# A minibinder on the helices of spastin

The target was spastin, a microtubule-severing protein, represented by this sequence: MGSMEAERVRVFHKQAFEYISIALRIDEDEKAGQKEQAVEWYKKGIEELEKGIAVIVTGQGEQCERARRLQAKMMTNLVMAKDRLQLLE

The starting design was a minibinder of 78 residues: SNKEEKLKALIKSVIASLKTILELIEKLIEVLEELKDSEDDEESEELEEEAERLMGRIERKIYRLIFDINFYDPDDDD

Computed backbone of the complex, before any changes:
């Protein structure tokens, strides 16, 4: 039970990393008209971060402790991603 | 260890990003020094636009750098 929730956190984290990495790559490209594409990928990444943070991980043990540490990092990434999104919109 | 290799890859990426940011900052300083001394309105406008472009590139590189650091997961063995 607890290890299933820890796995969900890791899946959401990996998905968020993928989406935000794409957003950052487009964001760094100076081509005109690409800000809207970057915005969409940031929004997808933010959604996955929020899903991962919302997972309730109450189990004991190394996997659960790692998942909770990962959630703390996801909270920081969420703040940064939202800050960047606000600047682009 | 795999953990050690991932950390070394992150450090290498951070160093490369910092070197790029330094280069952009040096270019920005040059542009601003030229802008400070410029007495031609057209030249000044062009220098201001270049400064804004460099500042934008620096901002985006800093976001990428901080994101890579914060997203790093030392417990991921994949």
């Amino acid at each position: 039970m607890g290890s299933m929730e820890a796995e969900r956190v890791r899946v959401f984290h990996k998905q968020a990393f993928e989406y935000i990495s794409i957003a950052l790559r487009i964001d760094e490209d100076e081509k005109a008209g690409q800000k809207e594409q970057a915005v969409e990928w940031y929004k997808k990444g933010i959604e996955e971060l929020e899903k991962g943070i919302a997972v309730i991980v109450t189990g004991q043990g190394e996997q659960c402790e790692r998942a909770r540490r990962l959630q703390a990092k996801m909270m920081t990434n969420l703040v940064m991603a939202k800050d960047r999104l606000q600047l682009l919109e | 260890s795999n953990k050690e290799e991932k950390l070394k890859a992150l450090i290498k990426s951070v160093i490369a990003s910092l070197k790029t940011i330094l280069e952009l900052i040096e270019k920005l300083i040059e542009v601003l020094e030229e802008l400070k001394d410029s007495e031609d309105d057209e030249e000044s406008e062009e220098l201001e636009e270049e400064a804004e472009r460099l500042m934008g590139r620096i901002e985006r590189k800093i976001y990428r750098l901080i994101f890579d650091i914060n997203f790093y997961d030392p417990d991921d063995d994949d």

The site lay mostly on spastin's helices. It combined a hydrophobic patch around Phe17, Ile20, Leu24, Leu49 and Met80 with acidic residues on one side (Asp27, Glu28 and Glu30) and basic ones elsewhere (Arg66, Arg69, Lys73 and Arg84). The binder met it with helix 2 and the tail that follows.

All structures and outcomes here were computer predictions, and none came from an experiment. Each variant was compared with the reference, the best design up to that point, which was initially the starting design.

## The phenylalanines of binder helix 2

The variant F71H was less likely to bind, by the model. Near the end of helix 2, the binder's Phe71 had nestled among spastin's His13, Ala16, Phe17, Ile20, Leu49 and Asn77. Histidine is smaller and more polar, so it probably suited this largely hydrophobic pocket less well. The variant could not be placed reliably, which left its new contacts unknown.

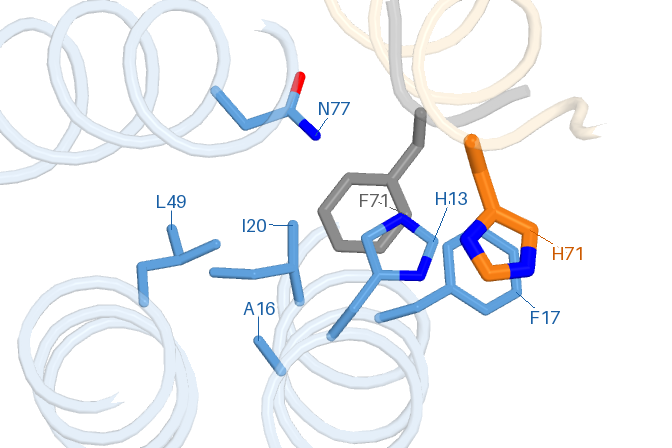
F71H beside spastin's His13, Phe17, Ile20 and Leu49, with the old side chain in gray, the new one in orange and target residues in blue. Here and below, any dashes link polar atoms that lie close in one sampled model; the text counts only contacts that most of the models share.

With F67W+F71V, predicted affinity decreased sharply. The binder's Phe67, one turn before Phe71, had rested against spastin's Ile20, Leu24 and Asn77. This variant enlarged one ring and replaced the other with a short branched group, and again no trustworthy arrangement emerged. Crowding at 67, a cavity at 71 or both could have been responsible.

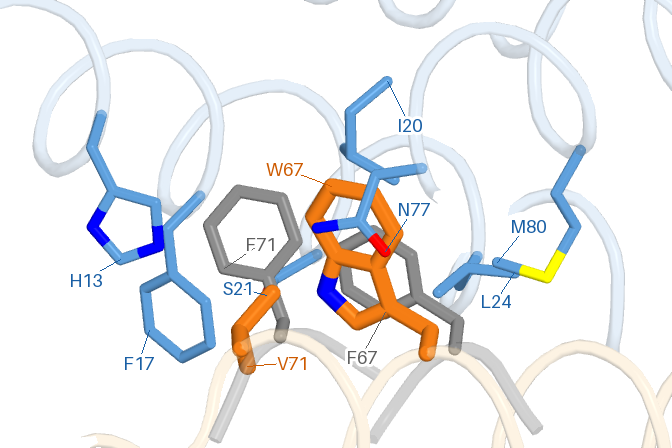
F67W+F71V with spastin's His13, Phe17, Ile20, Leu24 and Asn77.

S17A+F67I lowered predicted affinity. Binder position 17, in helix 1, had no lasting contact with the target as either serine or alanine. Ile67 still reached spastin's Leu24 and Asn77 but let go of Ile20. A poorer fit without the flat ring was a plausible cause, although the paired changes could not be separated.

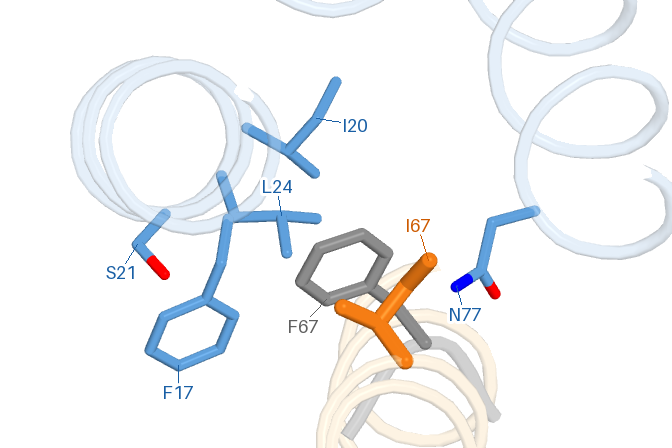
F67I with spastin's Ile20, Leu24 and Asn77.

## Along the binding face of helix 2

R60H left predicted affinity about the same. The binder's Arg60 had lain against spastin's Asp27 and Glu28, with a hydrogen bond to the Asp27 backbone and a salt bridge to Glu30. It also sat near the like charge of the target's Arg84. His60 gave up the salt bridge, kept the packing and hydrogen-bonded to the backbone of Leu24 and Glu28 instead. The new bonds and the relief from repulsion may have balanced the loss.

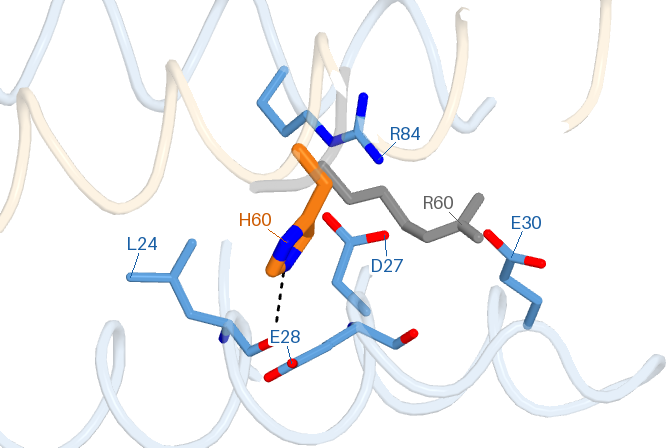
R60H with spastin's Leu24, Asp27, Glu28, Glu30 and Arg84.

The model rated Y63W+F71N less likely to bind. The binder's Tyr63 had leaned on spastin's Arg84, and tryptophan spread further, onto Leu24, Tyr42, Met80 and Ala81. Asn71 formed hydrogen bonds with the target's His13 and Asn77 and still touched Phe17, but lost Ala16, Ile20 and Leu49. Together with F71H, this suggested that polar groups were poor substitutes for the phenyl ring, though Trp63 may have shared the blame.

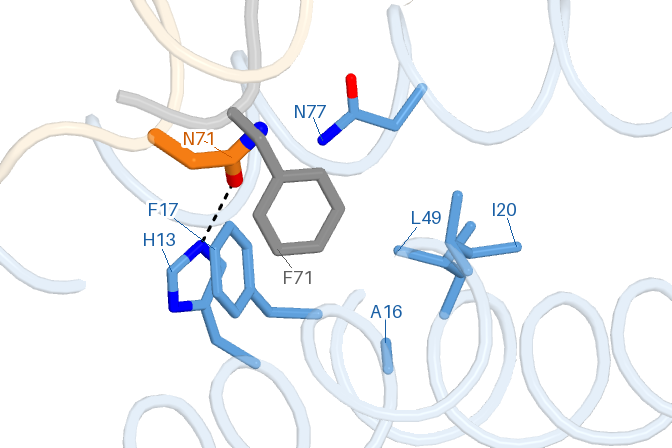
F71N with spastin's His13, Phe17, Ile20, Leu49 and Asn77.

Predicted affinity also decreased for F67Y+D76P. Tyrosine added a hydroxyl to the binder ring that had faced spastin's Ile20 and Leu24, while proline stiffened the tail where Asp76 had only grazed the target's Lys14. Burying a hydroxyl without a partner can be costly, but the modelled complex was too uncertain to show whether that happened.

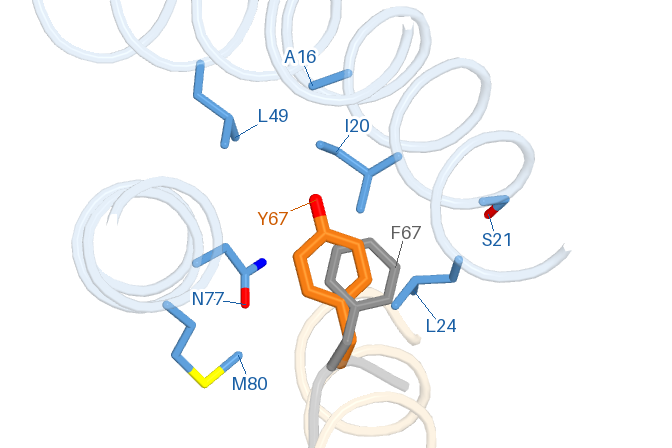
F67Y with spastin's Ile20, Leu24, Asn77 and Met80.

R64H increased predicted affinity. In the middle of helix 2, the binder's Arg64 had packed against spastin's Leu24 and Glu28. Histidine preserved that packing and added a hydrogen bond to Glu28. Its compact ring seemed well suited to a spot where hydrophobic surface met an acidic side chain. This variant became the reference, and in it the binder's Phe67 also touched the target's Met80 and Ala81.

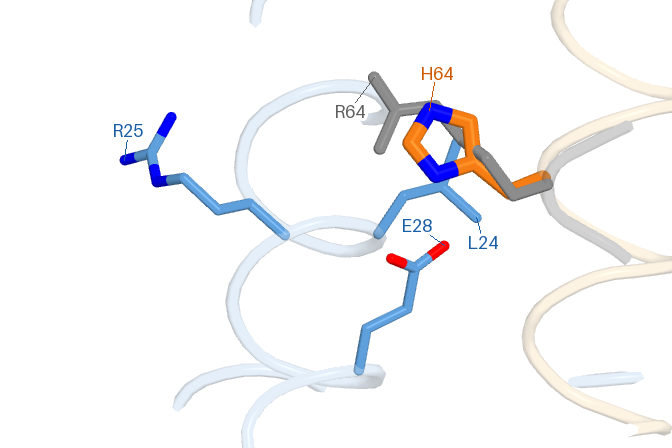
R64H with spastin's Leu24, Arg25 and Glu28.

## The binder's tail and position 67

D73I was much less likely to bind, by the model. Asp73, in the binder's tail, had touched spastin's Leu70, and isoleucine reached His13 as well. Elsewhere, however, the binder's Phe71 lost Leu49, and the salt bridges from its Asp75 to Arg69 and its Arg57 to Glu30 disappeared. Removing an acid near a basic stretch of the target may have weakened the attraction or shifted the tail.

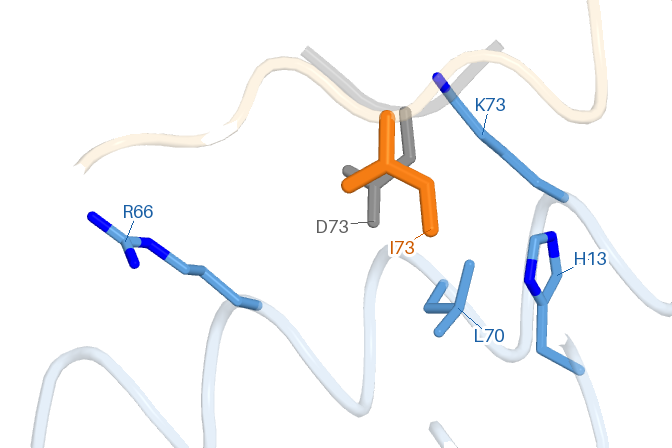
D73I with spastin's His13, Arg66, Leu70 and Lys73.

A large decrease in predicted affinity followed F67I+D77P. The binder's Ile67 held on to spastin's Ile20, Leu24 and Met80 but no longer reached Asn77 or Ala81. In the tail, Asp77 had merely brushed the target's Arg66, and proline made no consistent contact. The lost ring was the more obvious suspect, although a stiffer, less acidic tail could have contributed.

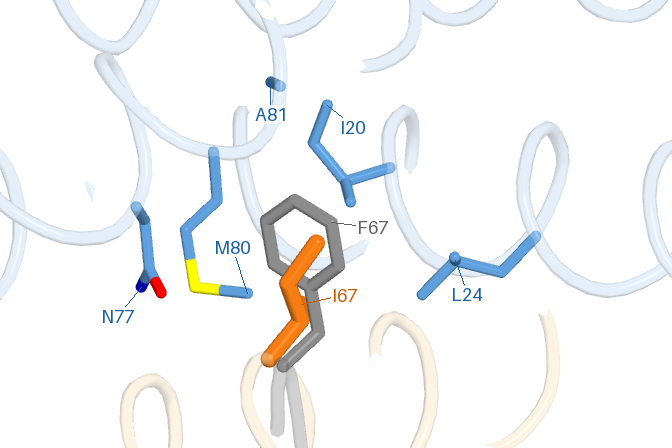
F67I with spastin's Ile20, Leu24, Asn77, Met80 and Ala81.

R57A+F67I made binding less likely in the model. Arg57, earlier in the binder's helix 2, had packed against spastin's Glu30 and formed a salt bridge with it, whereas alanine scarcely reached it. Ile67 again covered Ile20, Leu24 and Met80 while missing Asn77 and Ala81. Both changes removed interactions, so either might have mattered.

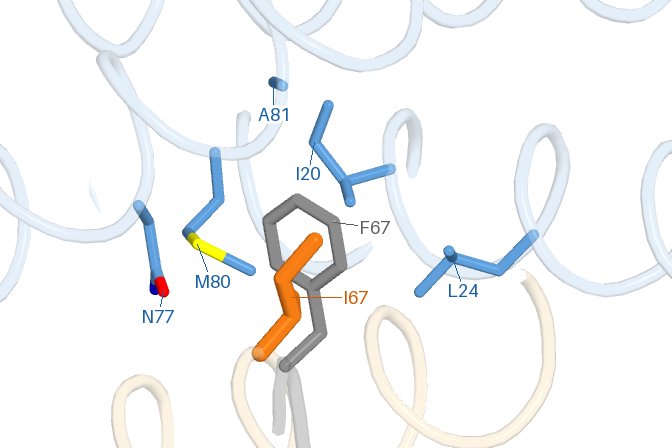
F67I among the target's Ile20, Leu24, Asn77, Met80 and Ala81.

Made alone, F67I decreased predicted affinity steeply. Isoleucine retained the ring's target neighbors except Ala81, while the salt bridges from binder Glu59 to Arg84 and binder Asp75 to Arg66 were lost. The binder's Asp73 paired with Arg66 instead. This variant isolated the cost of the change and suggested that shape mattered here as well as hydrophobicity. The contacts did not explain why some paired variants containing F67I had suffered less.

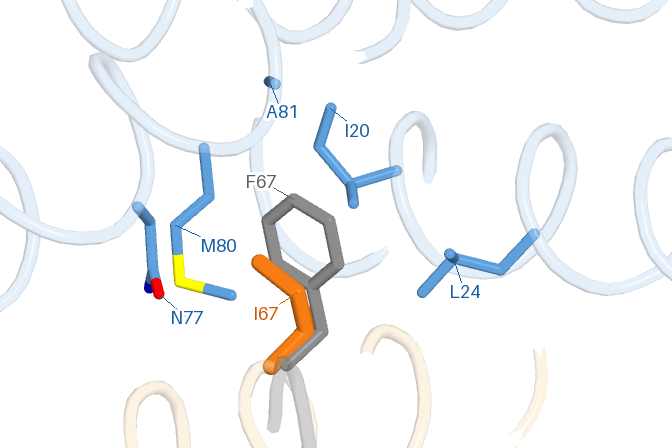
F67I against spastin's Ile20, Leu24, Asn77, Met80 and Ala81.

For R57H+F67V, the model judged binding far less likely. The binder's His57 made only glancing contact with spastin's Glu30, without the salt bridge, and Val67 retained just Leu24 from the patch that phenylalanine had covered. Valine was probably too small to span that surface, though the change at 57 prevented a clean attribution.

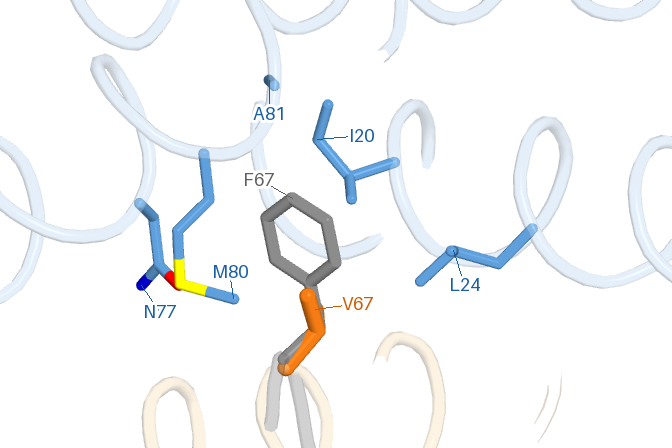
F67V with spastin's Ile20, Leu24, Asn77, Met80 and Ala81.

## Around spastin's Asn77, Met80 and Arg84

A16S+Y63L was more likely to bind, by the model. Binder position 16, in helix 1, stayed clear of the target before and after. In the reference, Tyr63 had lain on spastin's Arg84 and Leu87. Leucine kept Arg84 and exchanged Leu87 for Leu24, perhaps fitting more snugly at the edge of the hydrophobic patch. The gain came despite losing the salt bridge from binder Glu59 to Arg84. Neither change was tested alone, and both passed into the new reference.

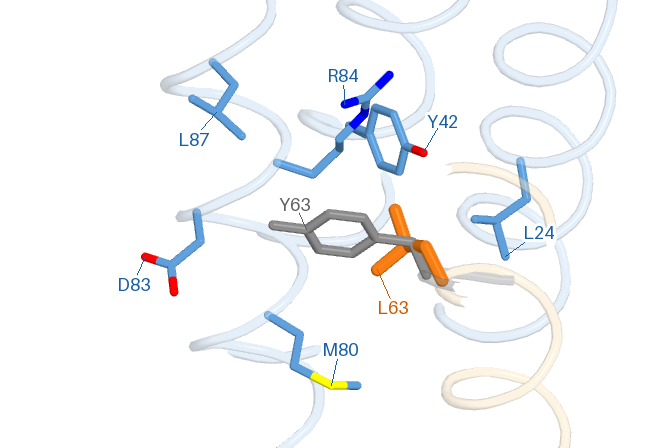
Y63L with spastin's Leu24, Met80, Arg84 and Leu87.

N70D brought a large decrease in predicted affinity. The binder's Asn70, late in helix 2, had only skimmed spastin's Lys73, Thr76, Asn77 and Met80. Aspartate had similarly faint contacts, minus Met80, but the neighboring Phe71 lost its packing on Leu49 and its backbone hydrogen bond to His13. Aspartate lacks asparagine's side-chain hydrogen-bond donor and is costly to shield from water. Either property might have unsettled the adjacent ring.

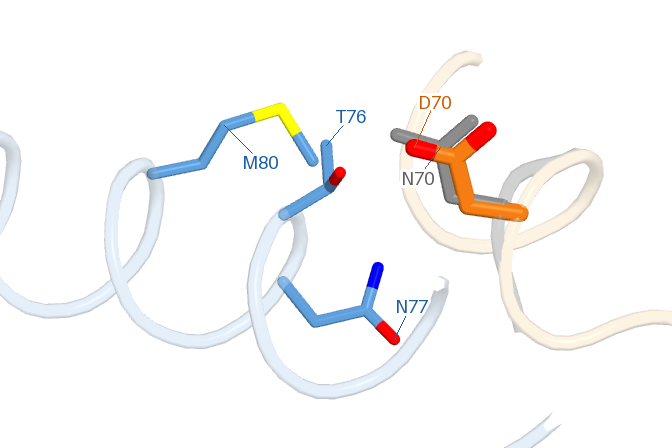
N70D with spastin's Thr76, Asn77 and Met80.

Predicted affinity increased with L32K+I66K. Binder position 32, in helix 1, had no sustained target contact with either side chain. In helix 2, Lys66 lay against spastin's Met80 as isoleucine had, probably using its hydrocarbon stem while its charged tip stayed in water. The binder's Arg60 gained packing on Arg84, and its Asn70 on Thr76. These small shifts did not reveal which change helped. The reference now carried both.

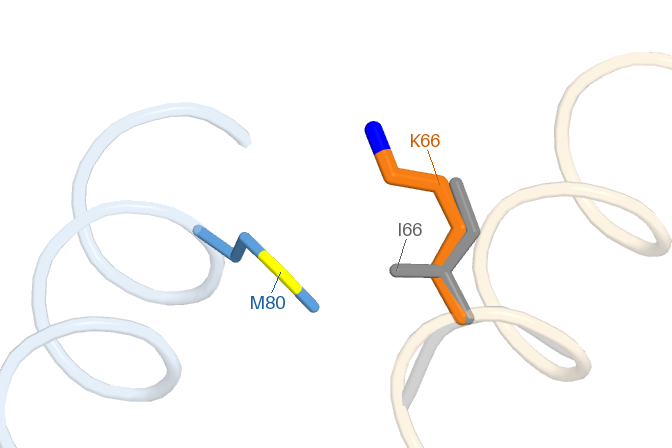
I66K beside spastin's Met80.

R57I+F67W was far less likely to bind, according to the model. The binder's Ile57 touched spastin's Glu30, as arginine had. Trp67 kept Ile20, Leu24 and Asn77 but lost Met80 and Ala81. The binder's Asn70 also came away from Thr76 and Asn77, and Arg53 replaced Arg60 as the salt-bridge partner of the target's Glu30. The larger ring may have displaced its neighbors, although the change at 57 could also have played a part.

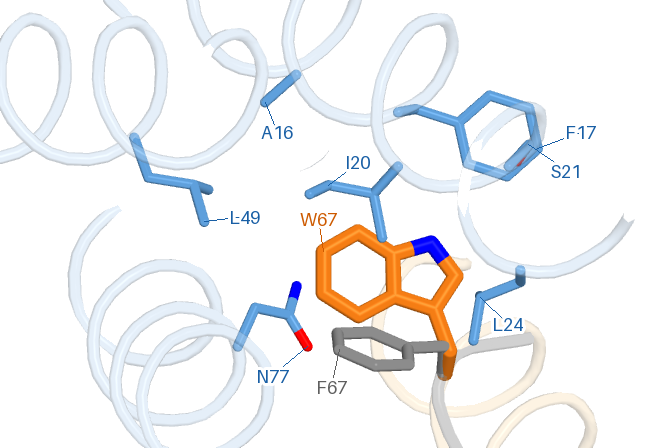
F67W with spastin's Phe17, Ile20, Leu24 and Asn77.

## The whole interface

The best design overall carried A16S+L32K+Y63L+R64H+I66K. Its predicted affinity was far higher than that of the starting design, and its interface was modelled with confidence. Its sequence was: SNKEEKLKALIKSVISSLKTILELIEKLIEVKEELKDSEDDEESEELEEEAERLMGRIERKILHLKFDINFYDPDDDD

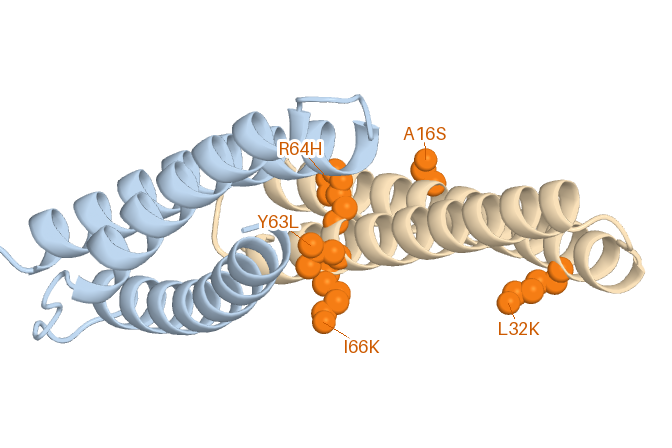
The final complex, with spastin in pale blue, the binder in pale orange and side chains that differ from the start as orange spheres.

The predictions favored a core built on phenylalanine at binder positions 67 and 71. Phe67 spanned spastin's Ile20, Leu24, Asn77, Met80 and Ala81, while Phe71 filled the pocket around Phe17, Ile20 and Leu49. Every variant that replaced either ring fared worse, although only F67I and F71H were tested alone. Between the rings, the model preferred the neutral amide of Asn70, which in the best design hydrogen-bonded to the target's Asn77 and the backbone of Lys73.

At the rim, the predictions favored histidine at binder position 64, able both to pack on spastin's Leu24 and to hydrogen-bond with Glu28. Leucine at 63 and lysine at 66 suited the surface around Leu24, Met80 and Arg84, though each arrived with a second change. Position 60 accepted arginine or histidine. The best design also kept complementary charges, with binder Arg60 and Lys61 facing Glu30 and Glu28, and binder Asp75 facing Arg66 and Arg69.

The changes to avoid, by the model, were smaller, bulkier or more polar replacements for the phenylalanines, aspartate at binder position 70, and the hydrophobic isoleucine in place of the tail's Asp73.